A nanobody against a YlxP-like protein

The surface covered by this nanobody, on a YlxP-like protein from Bacillota, comprised part of a β-sheet, an adjacent helix and a small stretch of loop. It mixed acidic and polar side chains with patches of hydrocarbon.

Target sequence: MIVLGMKVSFLIYHSYSLKDKRSVIKSIIKKTQNKFNVSISEVEAYDTINQGVLGIAVVSNNRIVCQQTLDQVIQEIEDNGEVEIHSIEREEL

Starting nanobody: QLQLVESGGGLVQAGGSMRLSCAASRNLSNYLMGWHRQAPGKQRELVAKIVDTFTKYADSVKGRFTISRDNTKNTVYLQMNSLKVEDTAVYYCAATLASTQETYWGQGTQVTVSS

This is the structural model for those sequences.
């Protein structure tokens, strides 16, 4: 059993309130859950208007499949167009 | 303060190759690193960026340019192959610290591609 996780931190370009941020975060989470079999949640920076921090985890019997899934999630977040990824922290659990 | 110093620029013939280096005064593992360029009369544009193992390129340089980094040397590289006259610009190294979202810039290095 392979469990890989990551924490992705990003700038939200046009966020002027926590309501604006929550809309962007909710959209990213929903799209990711619809496309990928992963666990995803906001995990830090709850009170920061223009920053999002998401934790993502994936399980498989194949480490390469886990890595590829997380890389695809990173690309999906980047393709959103409303955010810029600033850090990625990876961990095997 | 983070200090960034670019090197490796100069004159090269079209079709040639060149590698730019960006030496940093501290470890870069917590930074979004990027190369930007500014041609005469144009706005500064992103060329390539790297965070962790994720890279992204401007469409105009895909397949020709490669960004990489060596955290043991606190250095980011831009390998530029199949250079075109249109690649002529001042190239800037940039580093964005995720925790503060502050961006630090180098002084730039000139790249000139002759036909």
């Amino acid at each position: 059993m392979i469990v890989l996780g990551m924490k992705v931190s990003f700038l939200i370009y046009h966020s002027y309130s926590l309501k604006d941020k929550r809309s962007v975060i909710k959209s990213i989470i929903k799209k990711t859950q619809n496309k990928f079999n992963v666990s995803i949640s906001e995990v830090e920076a709850y009170d920061t208007i223009n920053q999002g921090v998401l934790g993502i985890a994936v399980v498989s019997n194949n480490r390469i499949v886990c890595q590829q899934t997380l890389d695809q999630v990173i690309q999906e977040i980047e393709d959103n167009g409303e955010v810029e990824i600033h850090s990625i922290e990876r961990e095997e659990l | 303060q983070l200090q960034l110093v670019e090197s490796g620029g100069g004159l090269v013939q079209a079709g040639g190759s060149m590698r730019l280096s960006c030496a940093a005064s501290r470890n870069l593992s917590n930074y979004l690193m990027g190369w930007h360029r500014q041609a005469p009369g144009k706005q500064r544009e992103l060329v390539a960026k790297i965070v962790d193992t994720f890279t992204k390129y401007a469409d105009s340089v895909k397949g020709r340019f490669t960004i990489s980094r060596d955290n043991t040397k606190n250095t980011v590289y831009l390998q530029m192959n199949s250079l075109k006259v249109e690649d002529t610009a001042v190239y800037y190294c940039a580093a964005t610290l995720a925790s503060t979202q502050e961006t630090y810039w180098g002084q730039g290095t000139q790249v000139t591609v002759s036909s």

Residues are numbered sequentially along each chain, not by an antibody scheme. At the outset, the binder's CDR2 met both helix and sheet: Phe54 lay against target Ile74, Gln75 and Glu78, and Val51 against target Ile85, Ser87 and Ile88. Salt bridges joined binder Lys49 to target Glu78 and Glu84, binder Lys56 to Glu78, and binder Asp52 to Arg90. Leu32 of CDR1 and Thr96, Ala98 and Gln101 of CDR3 gathered around target His86. All structures and outcomes here were computed, with a prediction rather than an assay deciding each comparison.

Mutant 1. Next to the starting design, L32Y was predicted to bind far worse. Leucine had rested against target Glu84 and His86, whereas tyrosine yielded no reliable model of the complex. The larger ring may not have fitted there.

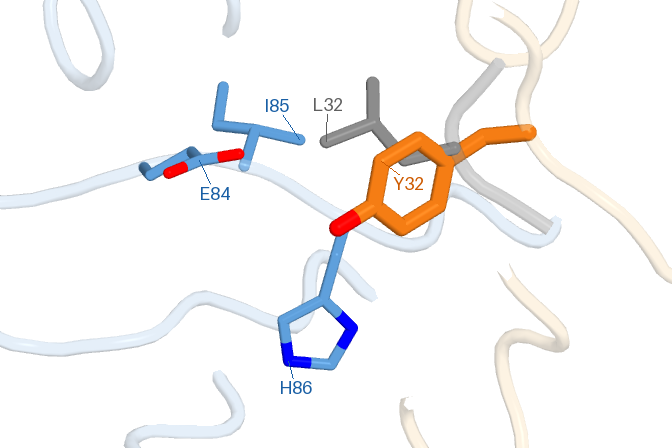
L32Y beside target Glu84, Ile85 and His86, with the old side chain gray, the new one orange and target residues blue. Dashes in these pictures mark polar contacts in a single prediction; the discussion ignores those that don't recur across predictions.

Mutant 2. The substitution K56R underperformed the starting design in the prediction. Arginine kept lysine's packing and salt bridge with target Glu78 and also paired with Asp79. These contacts did not explain the decline.

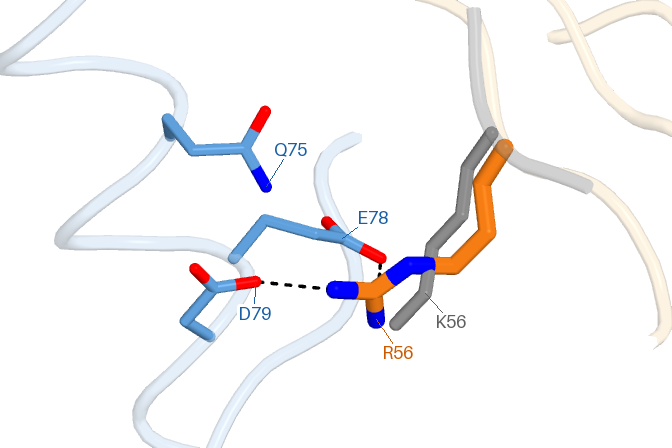
K56R with target Gln75, Glu78 and Asp79.

Mutant 3. Y31Q/K56R/T100E appeared, as modelled, to bind far more strongly than the starting design, and became the best design so far. Binder Arg56 again paired with target Glu78 and Asp79. Gln31 grazed target His86, as tyrosine had, and also Ser87, while binder position 100 made no lasting contact before or after. Backbone hydrogen bonds formed from binder Asn30 to target Ile88 and from binder Leu32 to target His86, and binder Gln101 shifted its packing from Leu11 and His86 to Gln51. Since K56R alone had lost ground, the gain presumably needed one or both of its companions, perhaps to settle CDR1 along the target strand.

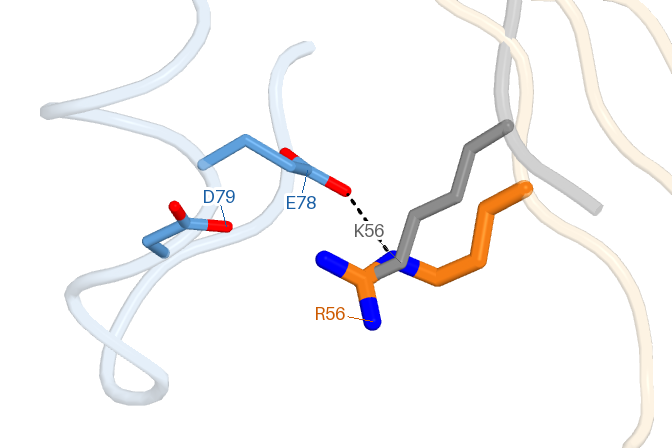
K56R with target Glu78 and Asp79.

Mutant 4. Given Q101F, the binder was expected to bind worse than the best design so far. Glutamine had hydrogen-bonded to target Asn50 and lain against Gln51. The ring touched Gln51 and His86 but could not supply that bond, a plausible cause of the loss.

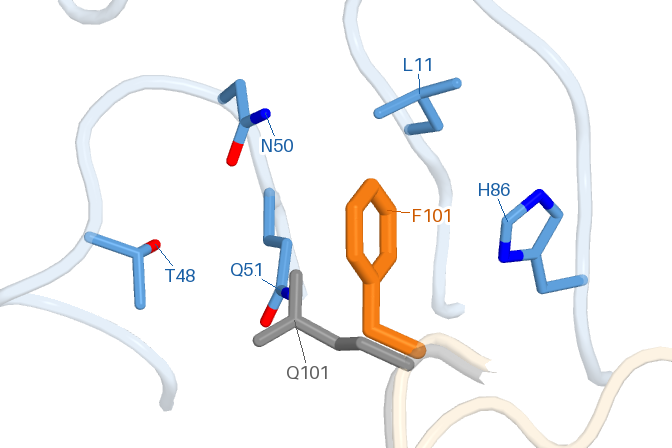
Q101F among target Leu11, Asn50, Gln51 and His86.

Mutant 5. Next to the best design so far, F54L was predicted to bind better, and it was kept. Phenylalanine had covered target Gln75 and Glu78; leucine retained only Glu78. Binder Arg56 meanwhile traded its Glu78 salt bridge for a hydrogen bond to Gln75, suggesting that the smaller side chain made room for it on the helix.

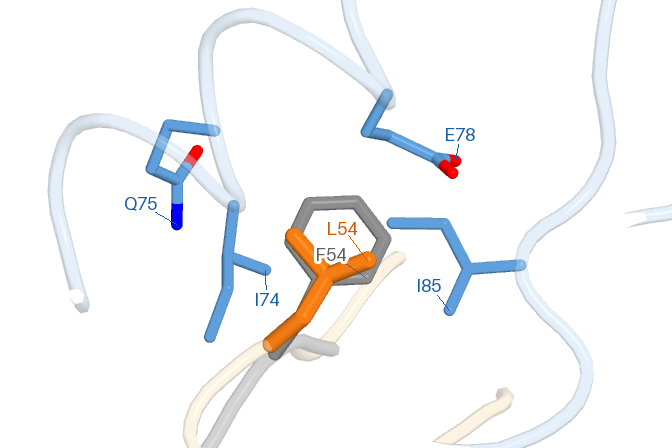
F54L with target Ile74, Gln75, Glu78 and Ile85.

Mutant 6. The substitution T55I outperformed the best design so far in the calculation and was carried forward. Neither threonine nor isoleucine touched the target consistently, so direct contacts offered no explanation. An effect on the shape of CDR2 was possible.

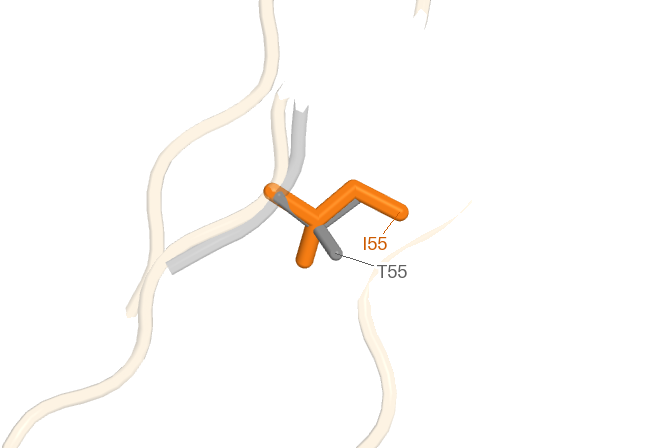
T55I, with no target residue near enough to be drawn.

Mutant 7. Q31Y/L54F/R56K seemed in the model to bind far less strongly than the best design so far. Binder Leu54 had by now nestled against target Ile74, Glu78 and Ile85, whereas phenylalanine lay on Gln75 and Glu78. Lysine lost arginine's links to target Gln75 and Asp79, and binder Lys49 parted from Glu78. New packing of binder Tyr31 on Ser87, Asn30 on Ile88 and Asp52 on Ile74 apparently could not offset the lost polar contacts with the helix.

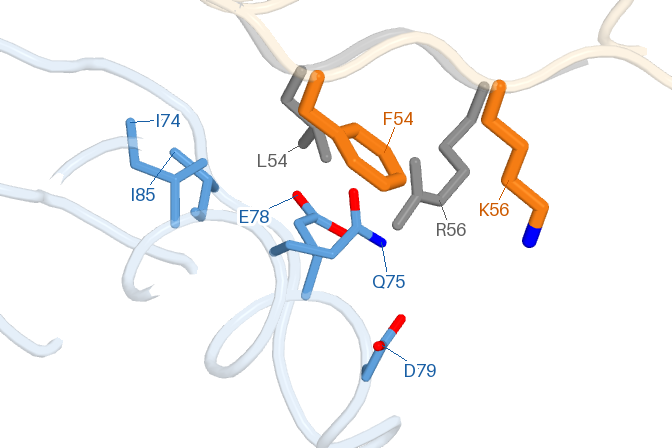
L54F/R56K with target Ile74, Gln75, Glu78, Asp79 and Ile85.

Mutant 8. With V51T/R56S/T96V, the binder was expected to fare far worse than the best design so far. No dependable complex emerged. Threonine brought a hydroxyl to the patch at target Ile85 and Ile88, serine was probably too short to reach Asp79, and valine altered a partner of His86. Their effects could not be separated.

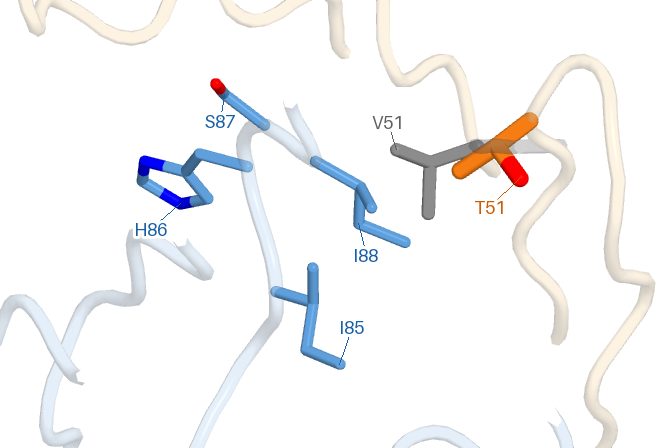
V51T beside target Ile85, His86, Ser87 and Ile88.

Mutant 9. Compared with the best design so far, L32V was predicted to bind worse. Valine kept the packing and backbone hydrogen bond with target His86 but no longer reached Glu84. Binder Lys49 also lost Glu84, Val51 lost target Ile85, and Arg56 switched from target Gln75 to Glu78. Leucine's length seemed to support the surrounding contacts.

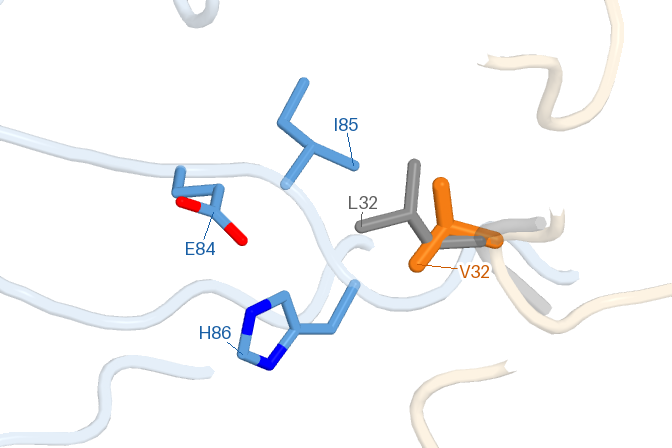
L32V with target Glu84, Ile85 and His86.

Mutant 10. The set Q31T/V51I/T53K underperformed the best design so far in the prediction. Binder Lys53 replaced threonine's hydrogen bond to target Asp71 with a salt bridge, Ile51 kept target Ser87 and Ile88 but lost Ile85, and Thr31 merely brushed target His86. Binder Asn30 gained a backbone hydrogen bond to Ser87, while Arg56 left target Gln75 and took over Glu78 from binder Lys49. The losses apparently outweighed the gains, though no single mutation could be blamed.

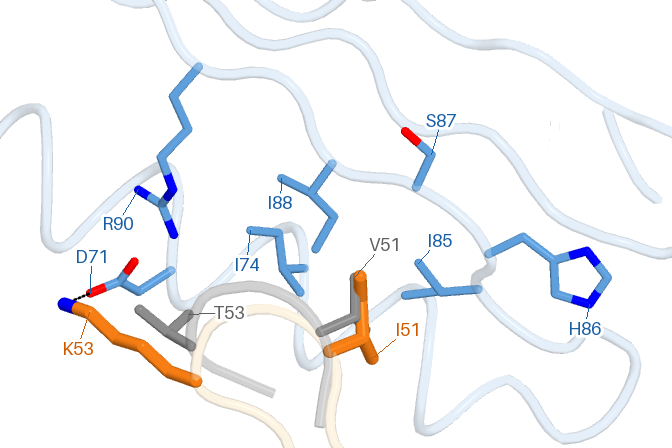
V51I/T53K with target Asp71, Ile85, Ser87 and Ile88.

Mutant 11. A98F appeared, as computed, to bind about as strongly as the best design so far, and was not kept. Alanine had touched only target His86; the ring also reached Ser9, Phe10, Gln51 and Val53. Binder Asn30 and Gln31 gained hydrogen bonds to target Ser87, but Gln101 lost its bond to target Asn50, which may have cancelled the benefit.

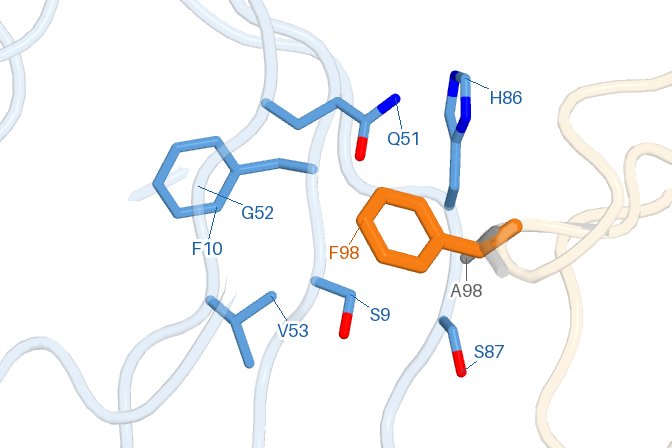
A98F among target Ser9, Phe10, Gln51, Val53 and His86.

Mutant 12. Given Q31E, the binder was expected to bind much like the best design so far, and glutamine stayed. Both side chains only skimmed target His86 and Ser87, which probably explained why the charge was tolerated. New contacts from binder Asn30 to target Ser87 and Ile88 brought no clear advantage.

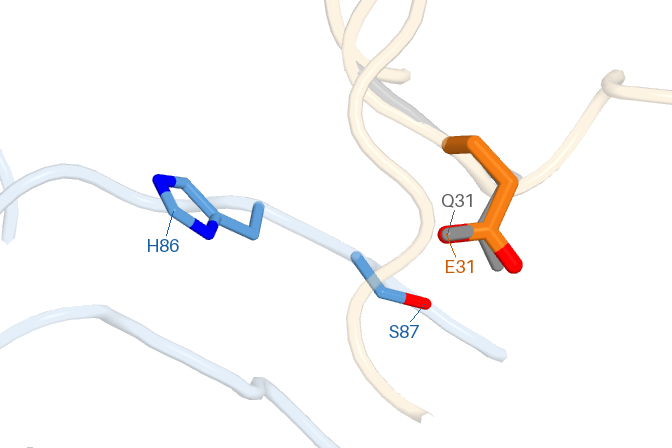
Q31E beside target His86 and Ser87.

Mutant 13. Next to the best design so far, Q31H/R56F/T96L was predicted to bind far worse. Histidine settled on target Ser87, and leucine, like threonine, on His86. Phenylalanine, however, made no stable contact in place of arginine's bonds to target Gln75 and Asp79. Binder Lys49 also lost Glu78, and binder Thr53 its packing on Asp71, suggesting a loosened hold on the helix.

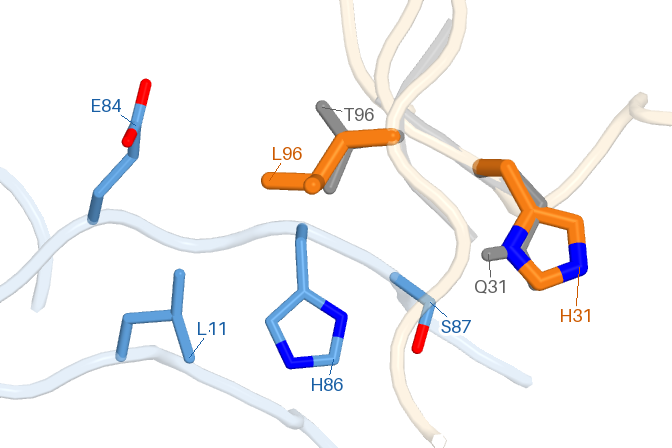
Q31H/T96L with target Leu11, Glu84, His86 and Ser87.

Mutant 14. The set V51T/L54I/R56F fell far below the best design so far in the calculation. The binder could not be placed with confidence. The mutations altered both binder side chains that packed on target Ile85 and removed the charge facing Asp79; any of these might have contributed.

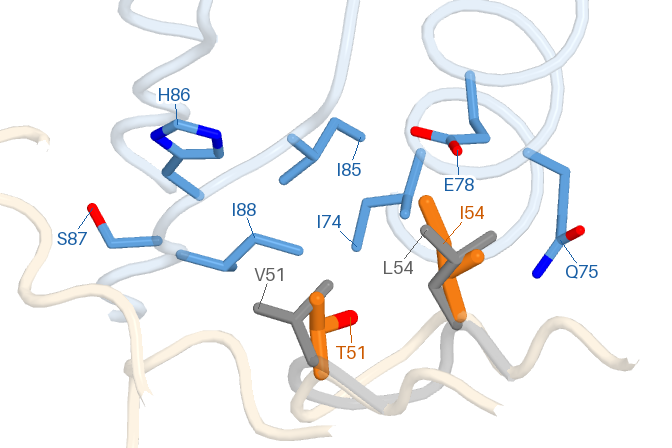
V51T/L54I laid onto the earlier design's pose, with target Ile74, Glu78, Ile85 and Ile88.

Mutant 15. Q101F, now in a binder carrying Leu54 and Ile55, seemed in the model to bind less strongly than the best design so far. The ring spread over target Phe10, Leu11, Gln51 and His86, again at the cost of the Asn50 hydrogen bond. Wider packing appeared to be a poor substitute for that polar contact.

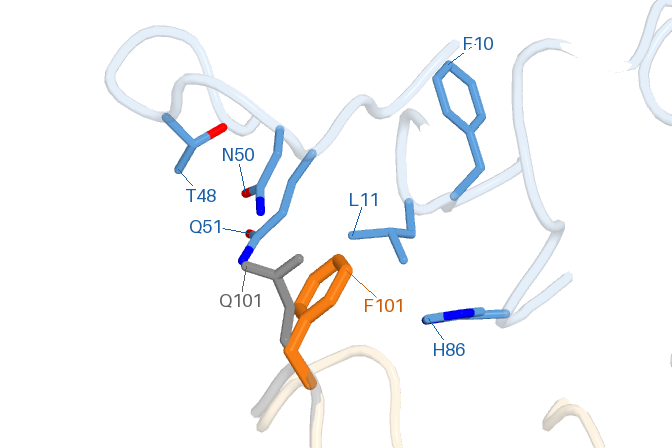
Q101F among target Phe10, Leu11, Asn50, Gln51 and His86.

Mutant 16. With N30W/V51W/D52E, the binder was expected to bind far worse than the best design so far. No trustworthy arrangement was found. The replaced residues had all met target Ile88, asparagine through its backbone, so larger side chains may have crowded the strand.

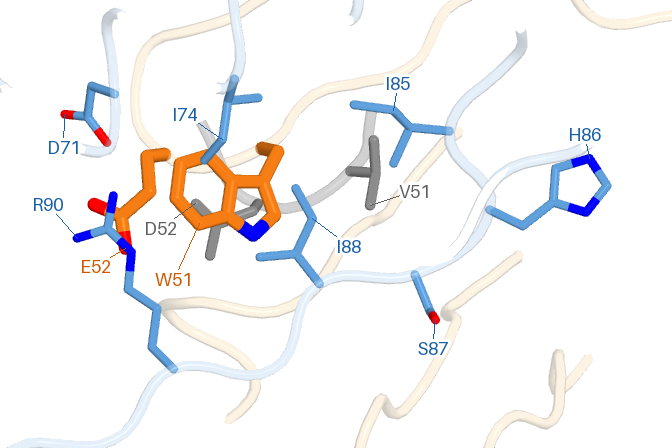
V51W/D52E with target Asp71, Ile85, Ile88 and Arg90.

Mutant 17. Against the best design so far, D52F was predicted to bind worse. Aspartate had sat near the like charge of target Asp71 but formed a salt bridge with Arg90. Phenylalanine kept the Ile88 contact and simply leaned on Arg90, while binder Asn30 gained packing on Ile88 and binder Lys49 lost Glu84. The salt bridges were apparently worth more than relief from the repulsion.

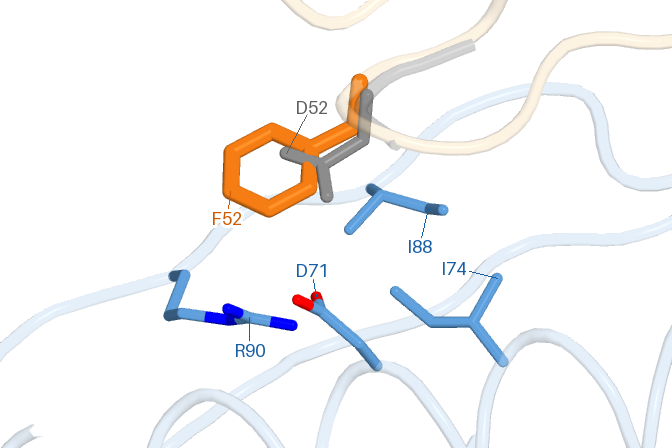
D52F with target Asp71, Ile74, Ile88 and Arg90.

Mutant 18. The set D52K/R56T/T96D greatly underperformed the best design so far in the prediction. Its binding geometry remained unresolved. In the earlier geometry, lysine would have faced the like charge of target Arg90, threonine would have offered Asp79 no salt bridge, and aspartate would have lain by His86, near acidic Glu84. Each was a possible liability.

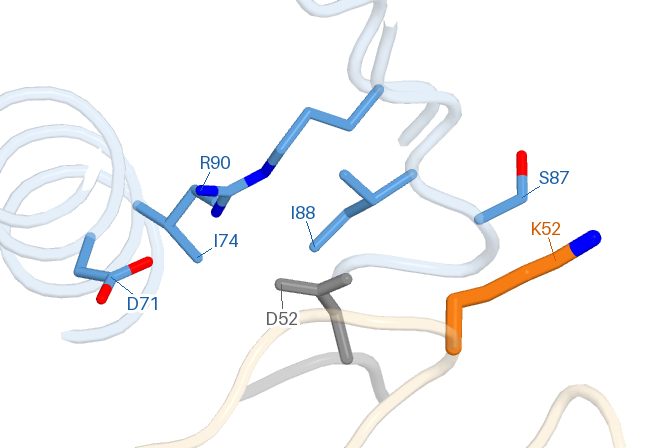
D52K with target Asp71, Ile88 and Arg90.

Mutant 19. V51W/T53Q/R56Y appeared, as modelled, to bind far less strongly than the best design so far. It gave no reliable complex. Tryptophan may have overfilled valine's place on the target strand, while the other mutations changed the partners of target Asp71, Gln75 and Asp79.

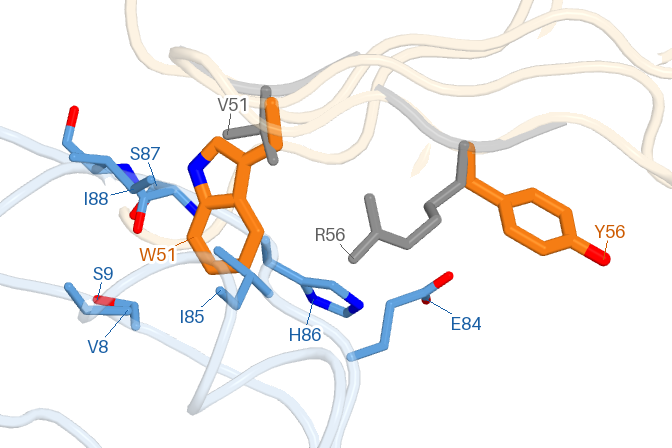
V51W/R56Y laid onto the earlier design's pose, with target Glu84, Ile85, His86, Ser87 and Ile88.

The best design overall was mutant 6, which carried Y31Q/F54L/T55I/K56R/T100E. It was predicted to bind far better than the start, with a confidently modelled interface.

Final sequence: QLQLVESGGGLVQAGGSMRLSCAASRNLSNQLMGWHRQAPGKQRELVAKIVDTLIRYADSVKGRFTISRDNTKNTVYLQMNSLKVEDTAVYYCAATLASEQETYWGQGTQVTVSS

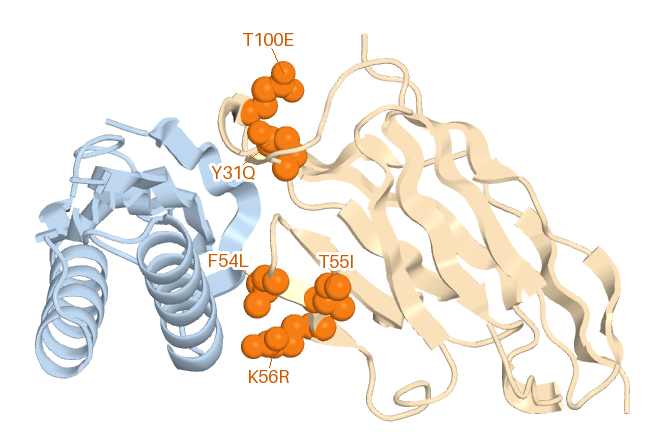
The final complex, with the target pale blue, the binder pale orange and side chains differing from the start as orange spheres.

The predictions favored a binder that held strand and helix together. Along the strand, binder Asn30 and Leu32 paired their backbones with target Ile88 and His86, while Val51, Thr96 and Ala98 supplied compact packing. Leucine at position 32 was preferred to both valine and tyrosine. Toward the helix, the favored binder had leucine rather than phenylalanine at 54, Thr53 hydrogen-bonded to target Asp71, and Arg56 reaching target Gln75 and Asp79, although that arginine succeeded only alongside other mutations. Isoleucine at 55 helped without steady contact.

The favored polar anchors were a positive side chain at binder position 49 for Glu78 and Glu84, a negative one at 52 for Arg90, and an amide at 101 for Asn50. Lys49 was never mutated, but every mutant seen to lose one of its salt bridges fared worse. Position 31 tolerated glutamate and 98 phenylalanine, without gain. The predictions argued against the aromatic rings tried at 32, 52 and 101 and, on the weaker evidence of combined mutations, against replacing Val51 or Arg56.